User: The target is a bacterial XXXCH domain-containing protein: MDFQTLKGNMDEVFERILDKTNHGEQPELKDAQEFVRLCRLLHMQASEEWAAEAEDFAHLAEKFLQVLKEDDLQESIVIVESLDAAKDYCHRMFSL

The starting nanobody, numbered sequentially along its chain, is: EVQLVESGGGLVQAGGSLRLSCVASGITIGNRFLAWYRQPPGNERDWVATIMRSWEVYADSVKGRFTVSRDNAKNTLYLQMNSLEPEDTATYYCWDGNAIIWGQGTLVTVSS

Computed backbone of the complex, before any changes:
């Protein structure tokens, strides 16, 4: 999967997740699973320049999935807000 | 065991400044997702700022007025709050995204 396709797929999945949490609703489990899979692929493609950030991002996504499986909506929302902040930062700093 | 303890809250006049501290134990804070949240009286908890490694992101309502930072030697997360407004009145909490743990909070009251 090329980088632009990976980025586009991640954006689409995350938009669905973020829409749910912005309305105080539980994200779909399959969307969380797909997002984690895509974050791991991003980390595998990461150059040395941003590999540490990609790893941290993938780890936080894994924590989101863990918390979602535990049915803790409030903590899921908190983690999604941090993922959103991290995604926005990566776009600005690394032209991703 | 990870513990987060906030301090530095208090009463301040509008236009004033405060610096909040969050002392961590059980972890080294340098490589963690750390955030500040606030809960205004009678309202839901709102995100304020996030710090990861050496970068920071802020909620629009606090951009340019608040600065998040950390001191690895003191294992402490800070929130410098300048140009405070009455709507900044809230209990401020620090949060660690790796262990999914909250501090107990510190109250900030901004009088007009």
């Amino acid at each position: 999967m090329d980088f632009q396709t990976l980025k586009g797929n991640m954006d689409e999945v995350f938009e669905r997740i973020l829409d749910k949490t912005n309305h105080g609703e539980q994200p779909e489990l399959k969307d969380a699973q797909e997002f984690v899979r895509l974050c791991r692929l991003l980390h595998m493609q990461a150059s040395e320049e941003w590999a540490a950030e990609a790893e941290d991002f993938a780890h936080l996504a894994e924590k989101f999935l863990q918390v979602l499986k535990e049915d803790d909506l409030q903590e899921s929302i908190v983690i999604v807000e941090s993922l959103d902040a991290a995604k926005d930062y990566c776009h600005r700093m690394f032209s991703l | 065991e990870v513990q987060l303890v906030e301090s530095g809250g208090g009463l301040v006049q509008a236009g004033g400044s405060l610096r909040l501290s969050c002392v961590a134990s059980g972890i080294t804070i340098g490589n963690r997702f750390l955030a500040w949240y606030r809960q205004p009286p009678g309202n839901e908890r709102d995100w304020v700022a996030t710090i990861m490694r050496s970068w920071e992101v802020y909620a629009d309502s606090v951009k340019g007025r608040f600065t998040v930072s950390r001191d690895n030697a003191k294992n402490t997360l800070y929130l410098q709050m300048n140009s405070l407004e009455p709507e900044d009145t809230a209990t401020y909490y620090c949060w660690d995204g790796n262990a999914i743990i909250w501090g107990q909070g510190t109250l900030v009251t901004v009088s007009s």

Advisor: The structures and effects on binding that follow are all computed, so they are plausible estimates rather than measurements.

User: What does the first step, W55I in the binder's CDR2, do?

Advisor: The variant is expected to bind about as well as the start, which remains the incumbent. Trp55 lies against the target's Ala86 and Tyr89, while isoleucine reaches only Tyr89. The large indole ring seems dispensable.

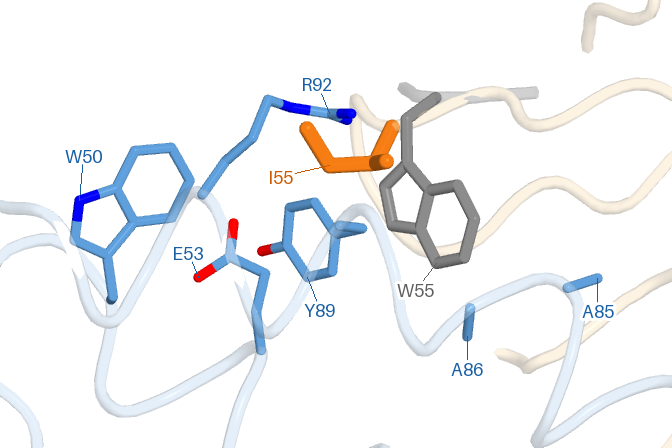
W55I near the target's Ala86 and Tyr89, with the old side chain gray, the new one orange and target residues blue. Here and below, any dashes link polar atoms that lie close in one sampled model; the description keeps to bonds found in a majority of the models.

User: And R53D, in the same loop?

Advisor: It is a poorer predicted binder. Arg53 rests against the target's Ala52 and forms a salt bridge with Asp56, whereas the variant has no reliable placement. Reversing the charge probably turns that attraction into repulsion.

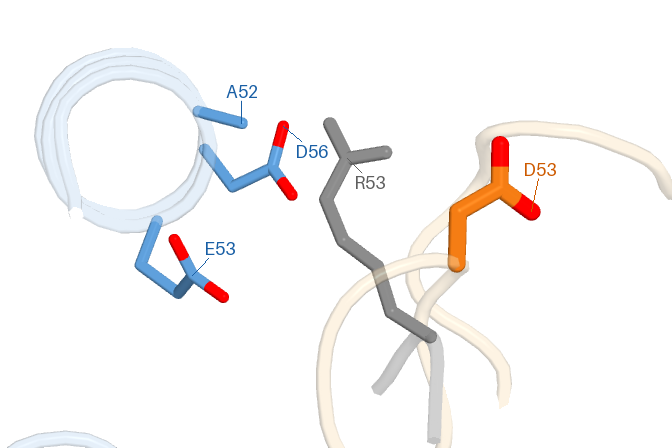
R53D beside the target's Ala52, Glu53 and Asp56.

User: What about M52G+W55G+V57L, all in CDR2?

Advisor: This is expected to be a weaker binder. Met52 has no consistent contact, but Trp55 covers the target's Ala86 and Tyr89, and Val57 meets Ala85. The variant cannot be positioned with confidence. The glycines may strip away packing and loosen the loop, though no substitution can be singled out.

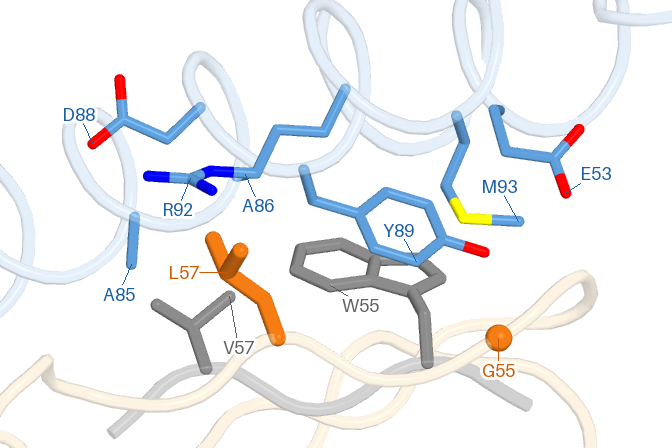
V57L and W55G near the target's Ala85, Ala86 and Tyr89.

User: How does W55M compare?

Advisor: Predicted binding is essentially unchanged, so the incumbent stays. Methionine keeps tryptophan's contacts with the target's Ala86 and Tyr89, and the binder's Ile100 now reaches Lys63. As with isoleucine, a nonpolar side chain apparently serves without being aromatic.

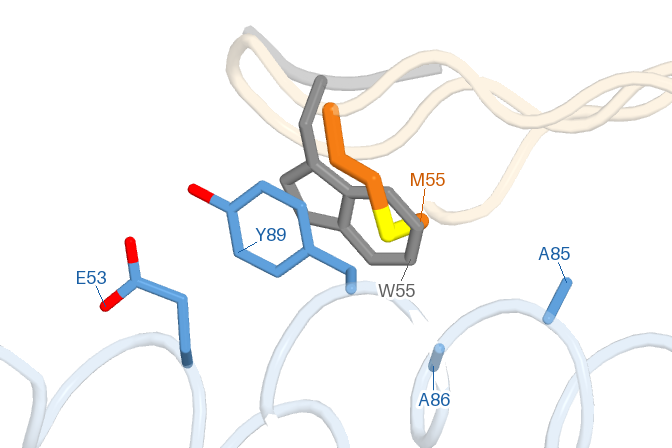
W55M with the target's Ala86 and Tyr89.

User: Next is M52S+W55F+N98H, spanning CDR2 and CDR3.

Advisor: That is a better predicted binder and becomes the incumbent. Ser52, like methionine, makes no lasting contact, and Phe55 still covers the target's Ala86 and Tyr89. His98 retains the backbone hydrogen bond to Lys63, while also touching and hydrogen bonding to the target's His59. That addition might help, but the gain belongs to the set.

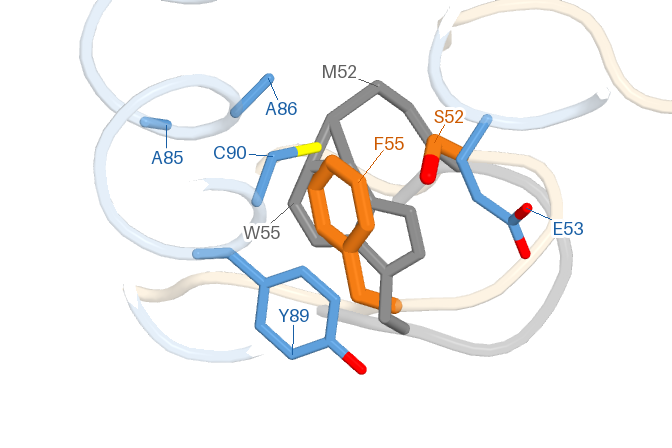
W55F and M52S near the target's Glu53, Ala86 and Tyr89.

User: What happens with S54F in CDR2?

Advisor: The result is a poorer predicted binder. Ser54 hydrogen bonds to the target's Glu53; phenylalanine gives up that bond and leans against Trp50, Glu53 and Met93. The binder's Ser52 picks up a bond to Glu53, and the backbone bond of His98 moves from the target's Lys63 to His59. The ring may be nudging the binder out of place despite its added contacts.

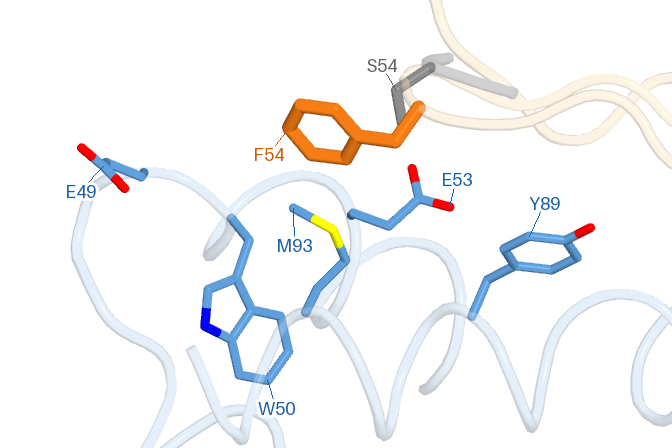
S54F among the target's Trp50, Glu53 and Met93.

User: And R53I+W95V+I100R?

Advisor: It is expected to be a much weaker binder, with no dependable pose. Arg53 loses the charge that pairs with the target's Asp56. In CDR3, Trp95 hydrogen bonds to the target's Glu75 and covers Val78, Ile79 and Ser82, a job valine seems too small and nonpolar to do. Arginine also puts a charge where Ile100 meets the target's Ile79. Any of these could contribute.

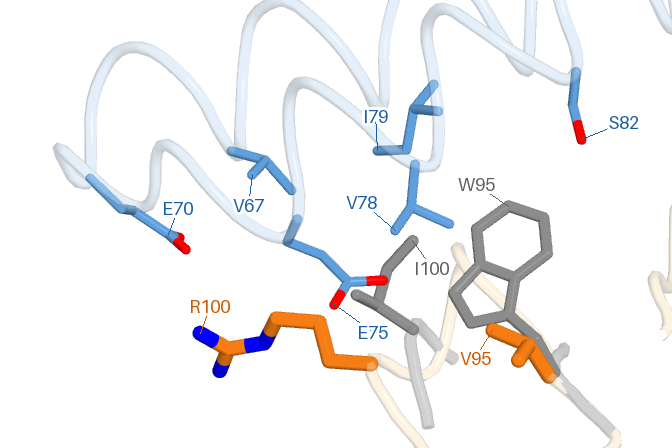
I100R and W95V, overlaid on the incumbent's pose, near the target's Glu75, Val78 and Ile79.

User: What about F33I+A35G+R53Y+F55I, across CDR1 and CDR2?

Advisor: This makes a far poorer predicted binder, and its placement is uncertain. In the incumbent, Phe33 nestles among the target's Asp56, Phe57, Leu60 and Ala86, while Ala35 only grazes Ser82. Isoleucine at 55 is tolerated in the starting design, so losing the Phe33 ring or the Arg53 salt bridge looks more suspect.

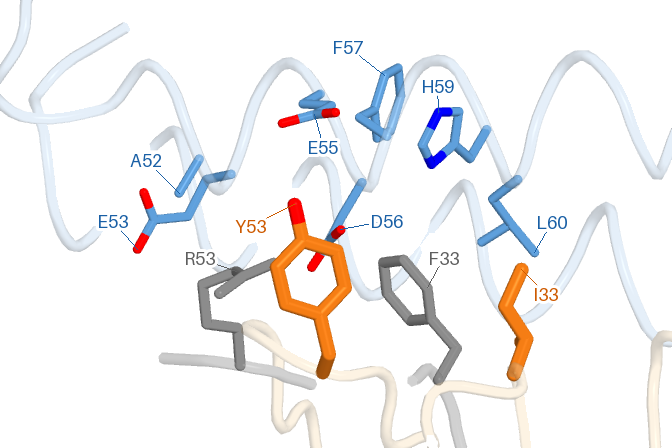
F33I and R53Y near the target's Asp56, Phe57 and Leu60.

User: How does F33W+R53K+S54V+W95S fare?

Advisor: It is expected to be a far weaker binder, and no convincing pose emerges. Lysine keeps the charge at 53, but tryptophan may crowd the space Phe33 fills by the target's Leu60. Valine cannot make Ser54's side-chain bond to Glu53, and serine lacks the surface Trp95 lays over Val78 and Ile79. These effects cannot be separated.

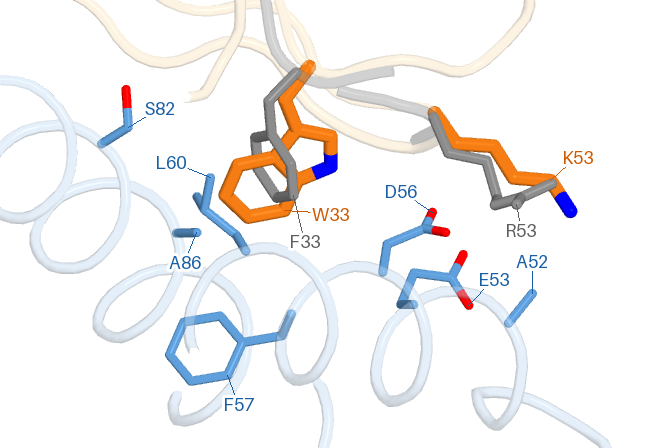
F33W and R53K, overlaid on the incumbent's pose, near the target's Asp56, Phe57 and Leu60.

User: And S54G alone?

Advisor: This one is expected to be a stronger binder and takes over as incumbent. Serine's hydrogen bond to the target's Glu53 gives way to a backbone bond from Gly54 to Tyr89, and the binder's Thr50 now sits against Ser82. Glycine allows backbone angles that other residues resist, which may let CDR2 settle closer. That would also fit phenylalanine's poorer showing here.

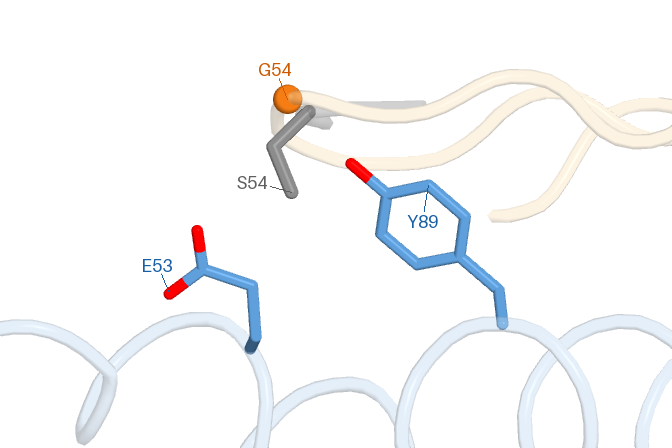
S54G with the target's Glu53 and Tyr89.

User: What does N31R+F33E+T50Y+R53H do?

Advisor: It gives a much poorer predicted binder that cannot be placed reliably. Asn31 only brushes the target's Asp56, but the other positions are more engaged. Glutamate brings a negative charge beside Asp56 and nonpolar Leu60, tyrosine is bulky for Thr50's hydrogen-bonded spot at Ser82, and mostly neutral histidine is an unlikely substitute in Arg53's salt bridge.

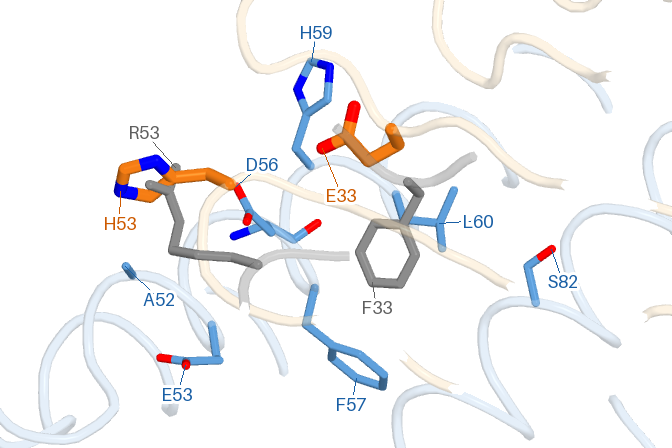
F33E and R53H near the target's Asp56, Phe57 and Leu60.

User: Next, T50H+F55V+W95Y.

Advisor: The variant is expected to be a much weaker binder, with its position unresolved. The substitutions disturb Thr50's bond to the target's Ser82, Phe55's cover of Ala86 and Tyr89, and Trp95's hold on Glu75, Val78 and Ile79. Tyrosine is aromatic and can donate a hydrogen bond, but with different geometry from tryptophan. Its own effect is unknown.

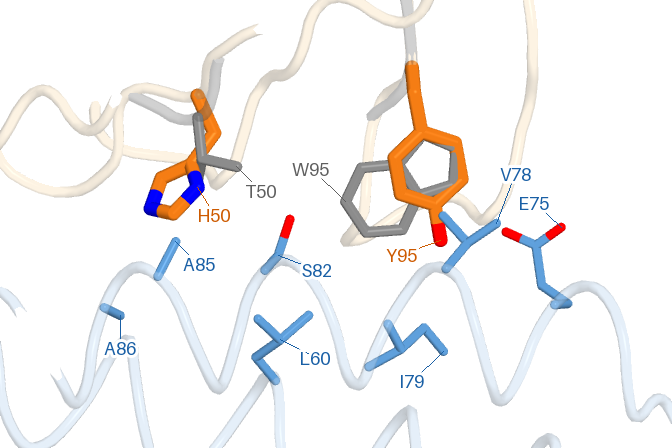
W95Y and T50H, overlaid on the incumbent's pose, near the target's Glu75, Ile79 and Ser82.

User: What about R53L by itself?

Advisor: That is a far poorer predicted binder. Leucine preserves arginine's contacts with the target's Ala52 and Glu53 but cannot form the salt bridge to Asp56. The backbone bonds from the binder's Gly54 to Tyr89 and His98 to Lys63 also vanish. Together with R53D, this suggests that arginine's charged tip anchors the binder in a way packing alone cannot.

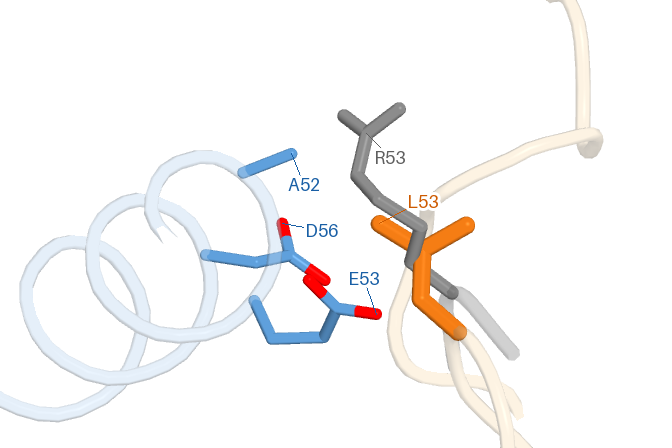
R53L beside the target's Ala52, Glu53 and Asp56.

User: And F33K+G97V+H98Q+I100W?

Advisor: It is expected to be a far weaker binder, lacking any trustworthy pose. Lysine puts a charge into Phe33's largely nonpolar seat. In CDR3, valine adds bulk where Gly97 skims the target's Leu60 and Lys63, next to His98's backbone bond to Lys63. Tryptophan must fit where Ile100 meets Lys63, Val67, Glu75 and Ile79. Crowding is plausible but unproven.

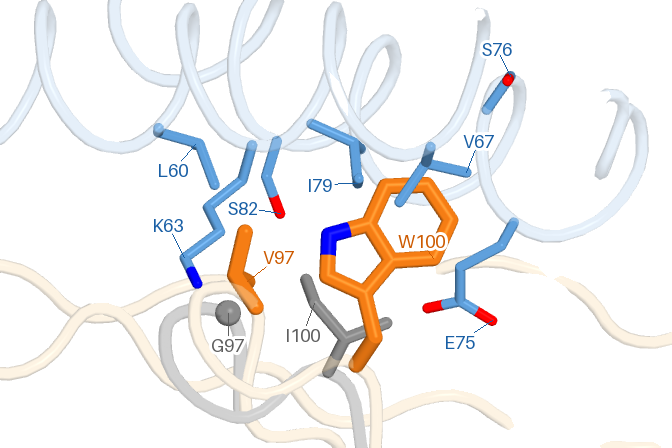
I100W and G97V, overlaid on the incumbent's pose, near the target's Leu60, Lys63, Val67 and Ile79.

User: How about R53I+W95S+H98W?

Advisor: A much poorer predicted binder results, again without a credible placement. Both Arg53's salt bridge to the target's Asp56 and Trp95's ring over Val78 and Ile79 are removed, and a larger ring replaces His98 near Lys63. Given R53L, the loss of arginine might suffice, so this says little about the other substitutions.

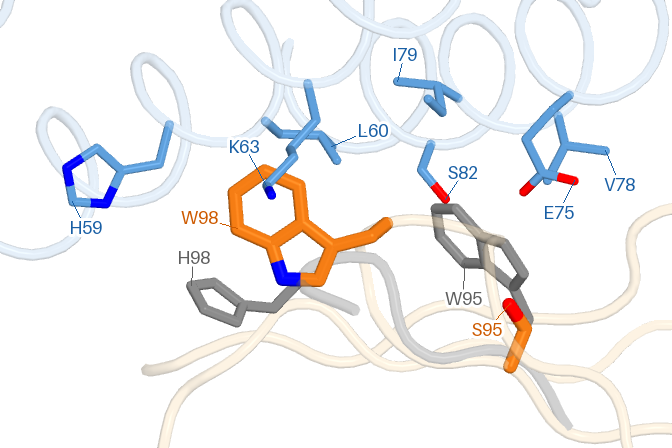
H98W and W95S, overlaid on the incumbent's pose, near the target's Lys63, Glu75 and Ile79.

User: What comes of N31D+R32H+L34N+I100T, in CDR1 and CDR3?

Advisor: It is a better predicted binder and the new incumbent. Asp31, like asparagine, only grazes the target's Asp56, His32 begins to do so, and position 34 remains out of contact. Thr100 keeps only Glu75 from among isoleucine's partners. The new bonds arise in CDR2: Ser52 hydrogen bonds to the target's Asp56, and Arg53 adds a salt bridge to Glu55 and a backbone bond to Asp56. The CDR1 changes may reposition that neighboring loop, though no substitution is tested alone.

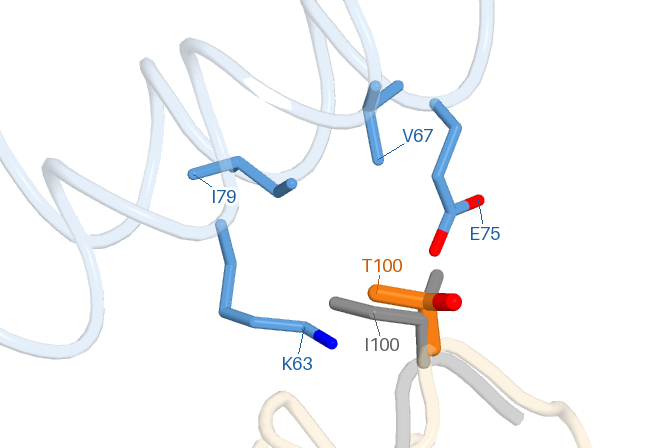
I100T with the target's Lys63, Val67, Glu75 and Ile79.

User: And S52N+G54I+F55Y?

Advisor: This is expected to be a much weaker binder. Asn52 loses serine's hydrogen bond and scarcely reaches the target's Asp56. Ile54 meets Ala52 and Glu53 but forfeits glycine's backbone bond to Tyr89. Tyr55 keeps Ala86 and Tyr89 and adds a hydrogen bond to Glu53. Meanwhile, the binder's Phe33, Thr50 and Arg53 lose packing with the target's Phe57, Ser82 and Ala52, respectively. The larger side chains together may prop the loop out of position.

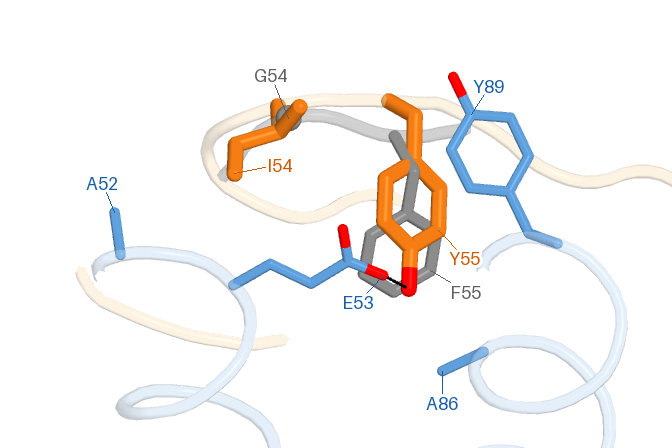
F55Y and G54I near the target's Ala52, Glu53, Ala86 and Tyr89.

User: What about D31Y+S52K+R53N+G97S?

Advisor: It is a far poorer predicted binder, with no well-defined pose. Asp31 and Gly97 make only glancing contacts, but Ser52 and Arg53 both bond to the target's Asp56, and Arg53 also pairs with Glu55. Asparagine cannot make those salt bridges, and a positive charge next door at 52 does not rescue the combination.

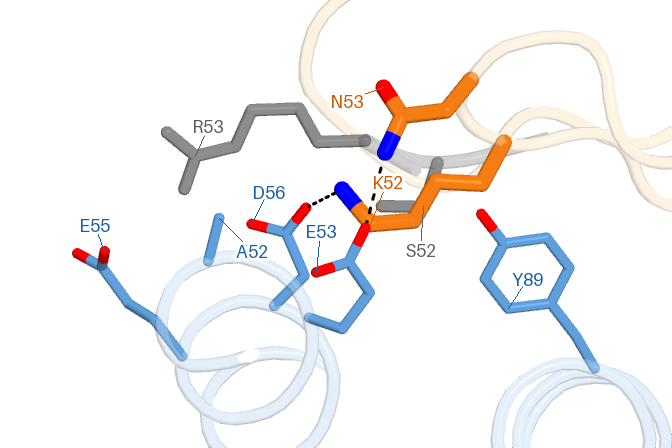
S52K and R53N near the target's Glu55 and Asp56.

User: And F33L in CDR1?

Advisor: Leucine here is expected to make a much weaker binder, and the complex can no longer be modelled confidently. Phe33 fits among the target's Asp56, Phe57, Leu60 and Ala86. Since leucine is also hydrophobic, the ring's size and flat shape probably matter, consistent with the losses in every combination that replaces it.

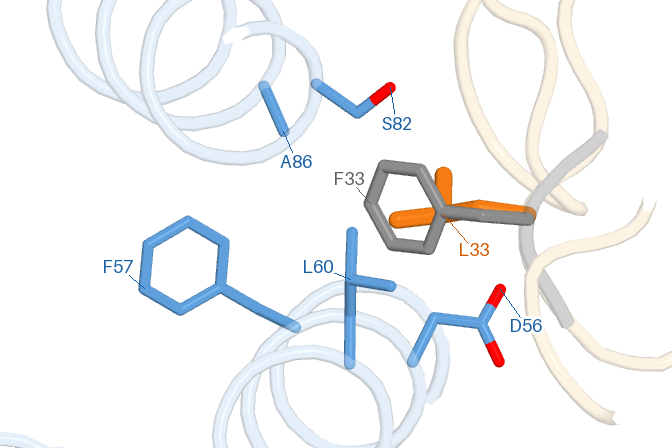
F33L among the target's Asp56, Phe57, Leu60 and Ala86.

User: Which design comes out best, and what does this target want?

Advisor: The best carries N31D+R32H+L34N+M52S+S54G+W55F+N98H+I100T. It is a far better predicted binder than the start, with a confidently modelled interface: EVQLVESGGGLVQAGGSLRLSCVASGITIGDHFNAWYRQPPGNERDWVATISRGFEVYADSVKGRFTVSRDNAKNTLYLQMNSLEPEDTATYYCWDGHATIWGQGTLVTVSS

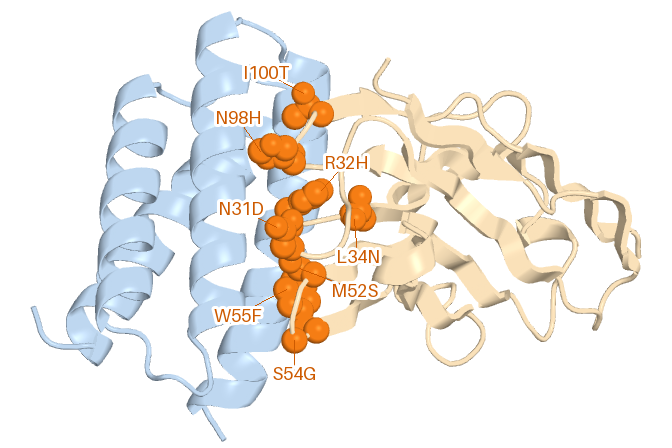
The whole final complex, with the target pale blue, the binder pale orange and side chains that differ from the start as orange spheres.

The predictions favor keeping two binder residues above all, both supported by single substitutions: Phe33 against the target's helical patch around Phe57 and Leu60, and Arg53 paired with its acidic Glu55 and Asp56. Around the arginine they favor small residues, with Gly54 bonding through its backbone to the target's Tyr89 and Ser52 bonding to Asp56. Binder position 55 accepts several nonpolar side chains against Ala86 and Tyr89.

The binder's Trp95 bonds to the target's Glu75 and covers Val78 and Ile79, while Thr50 bonds to Ser82. Both look worth keeping, though they change only in combinations. His98 holds Lys63 through a backbone bond, and a modest threonine suffices at 100. The binder's Tyr37, Trp47 and Trp102, all framework residues, add untested support along the target's stretch from Glu75 to Ala85.

The predictions argue against an acidic or nonpolar residue at binder position 53, losing the phenyl ring at 33, and adding bulk at 54, even when that bulk makes new contacts.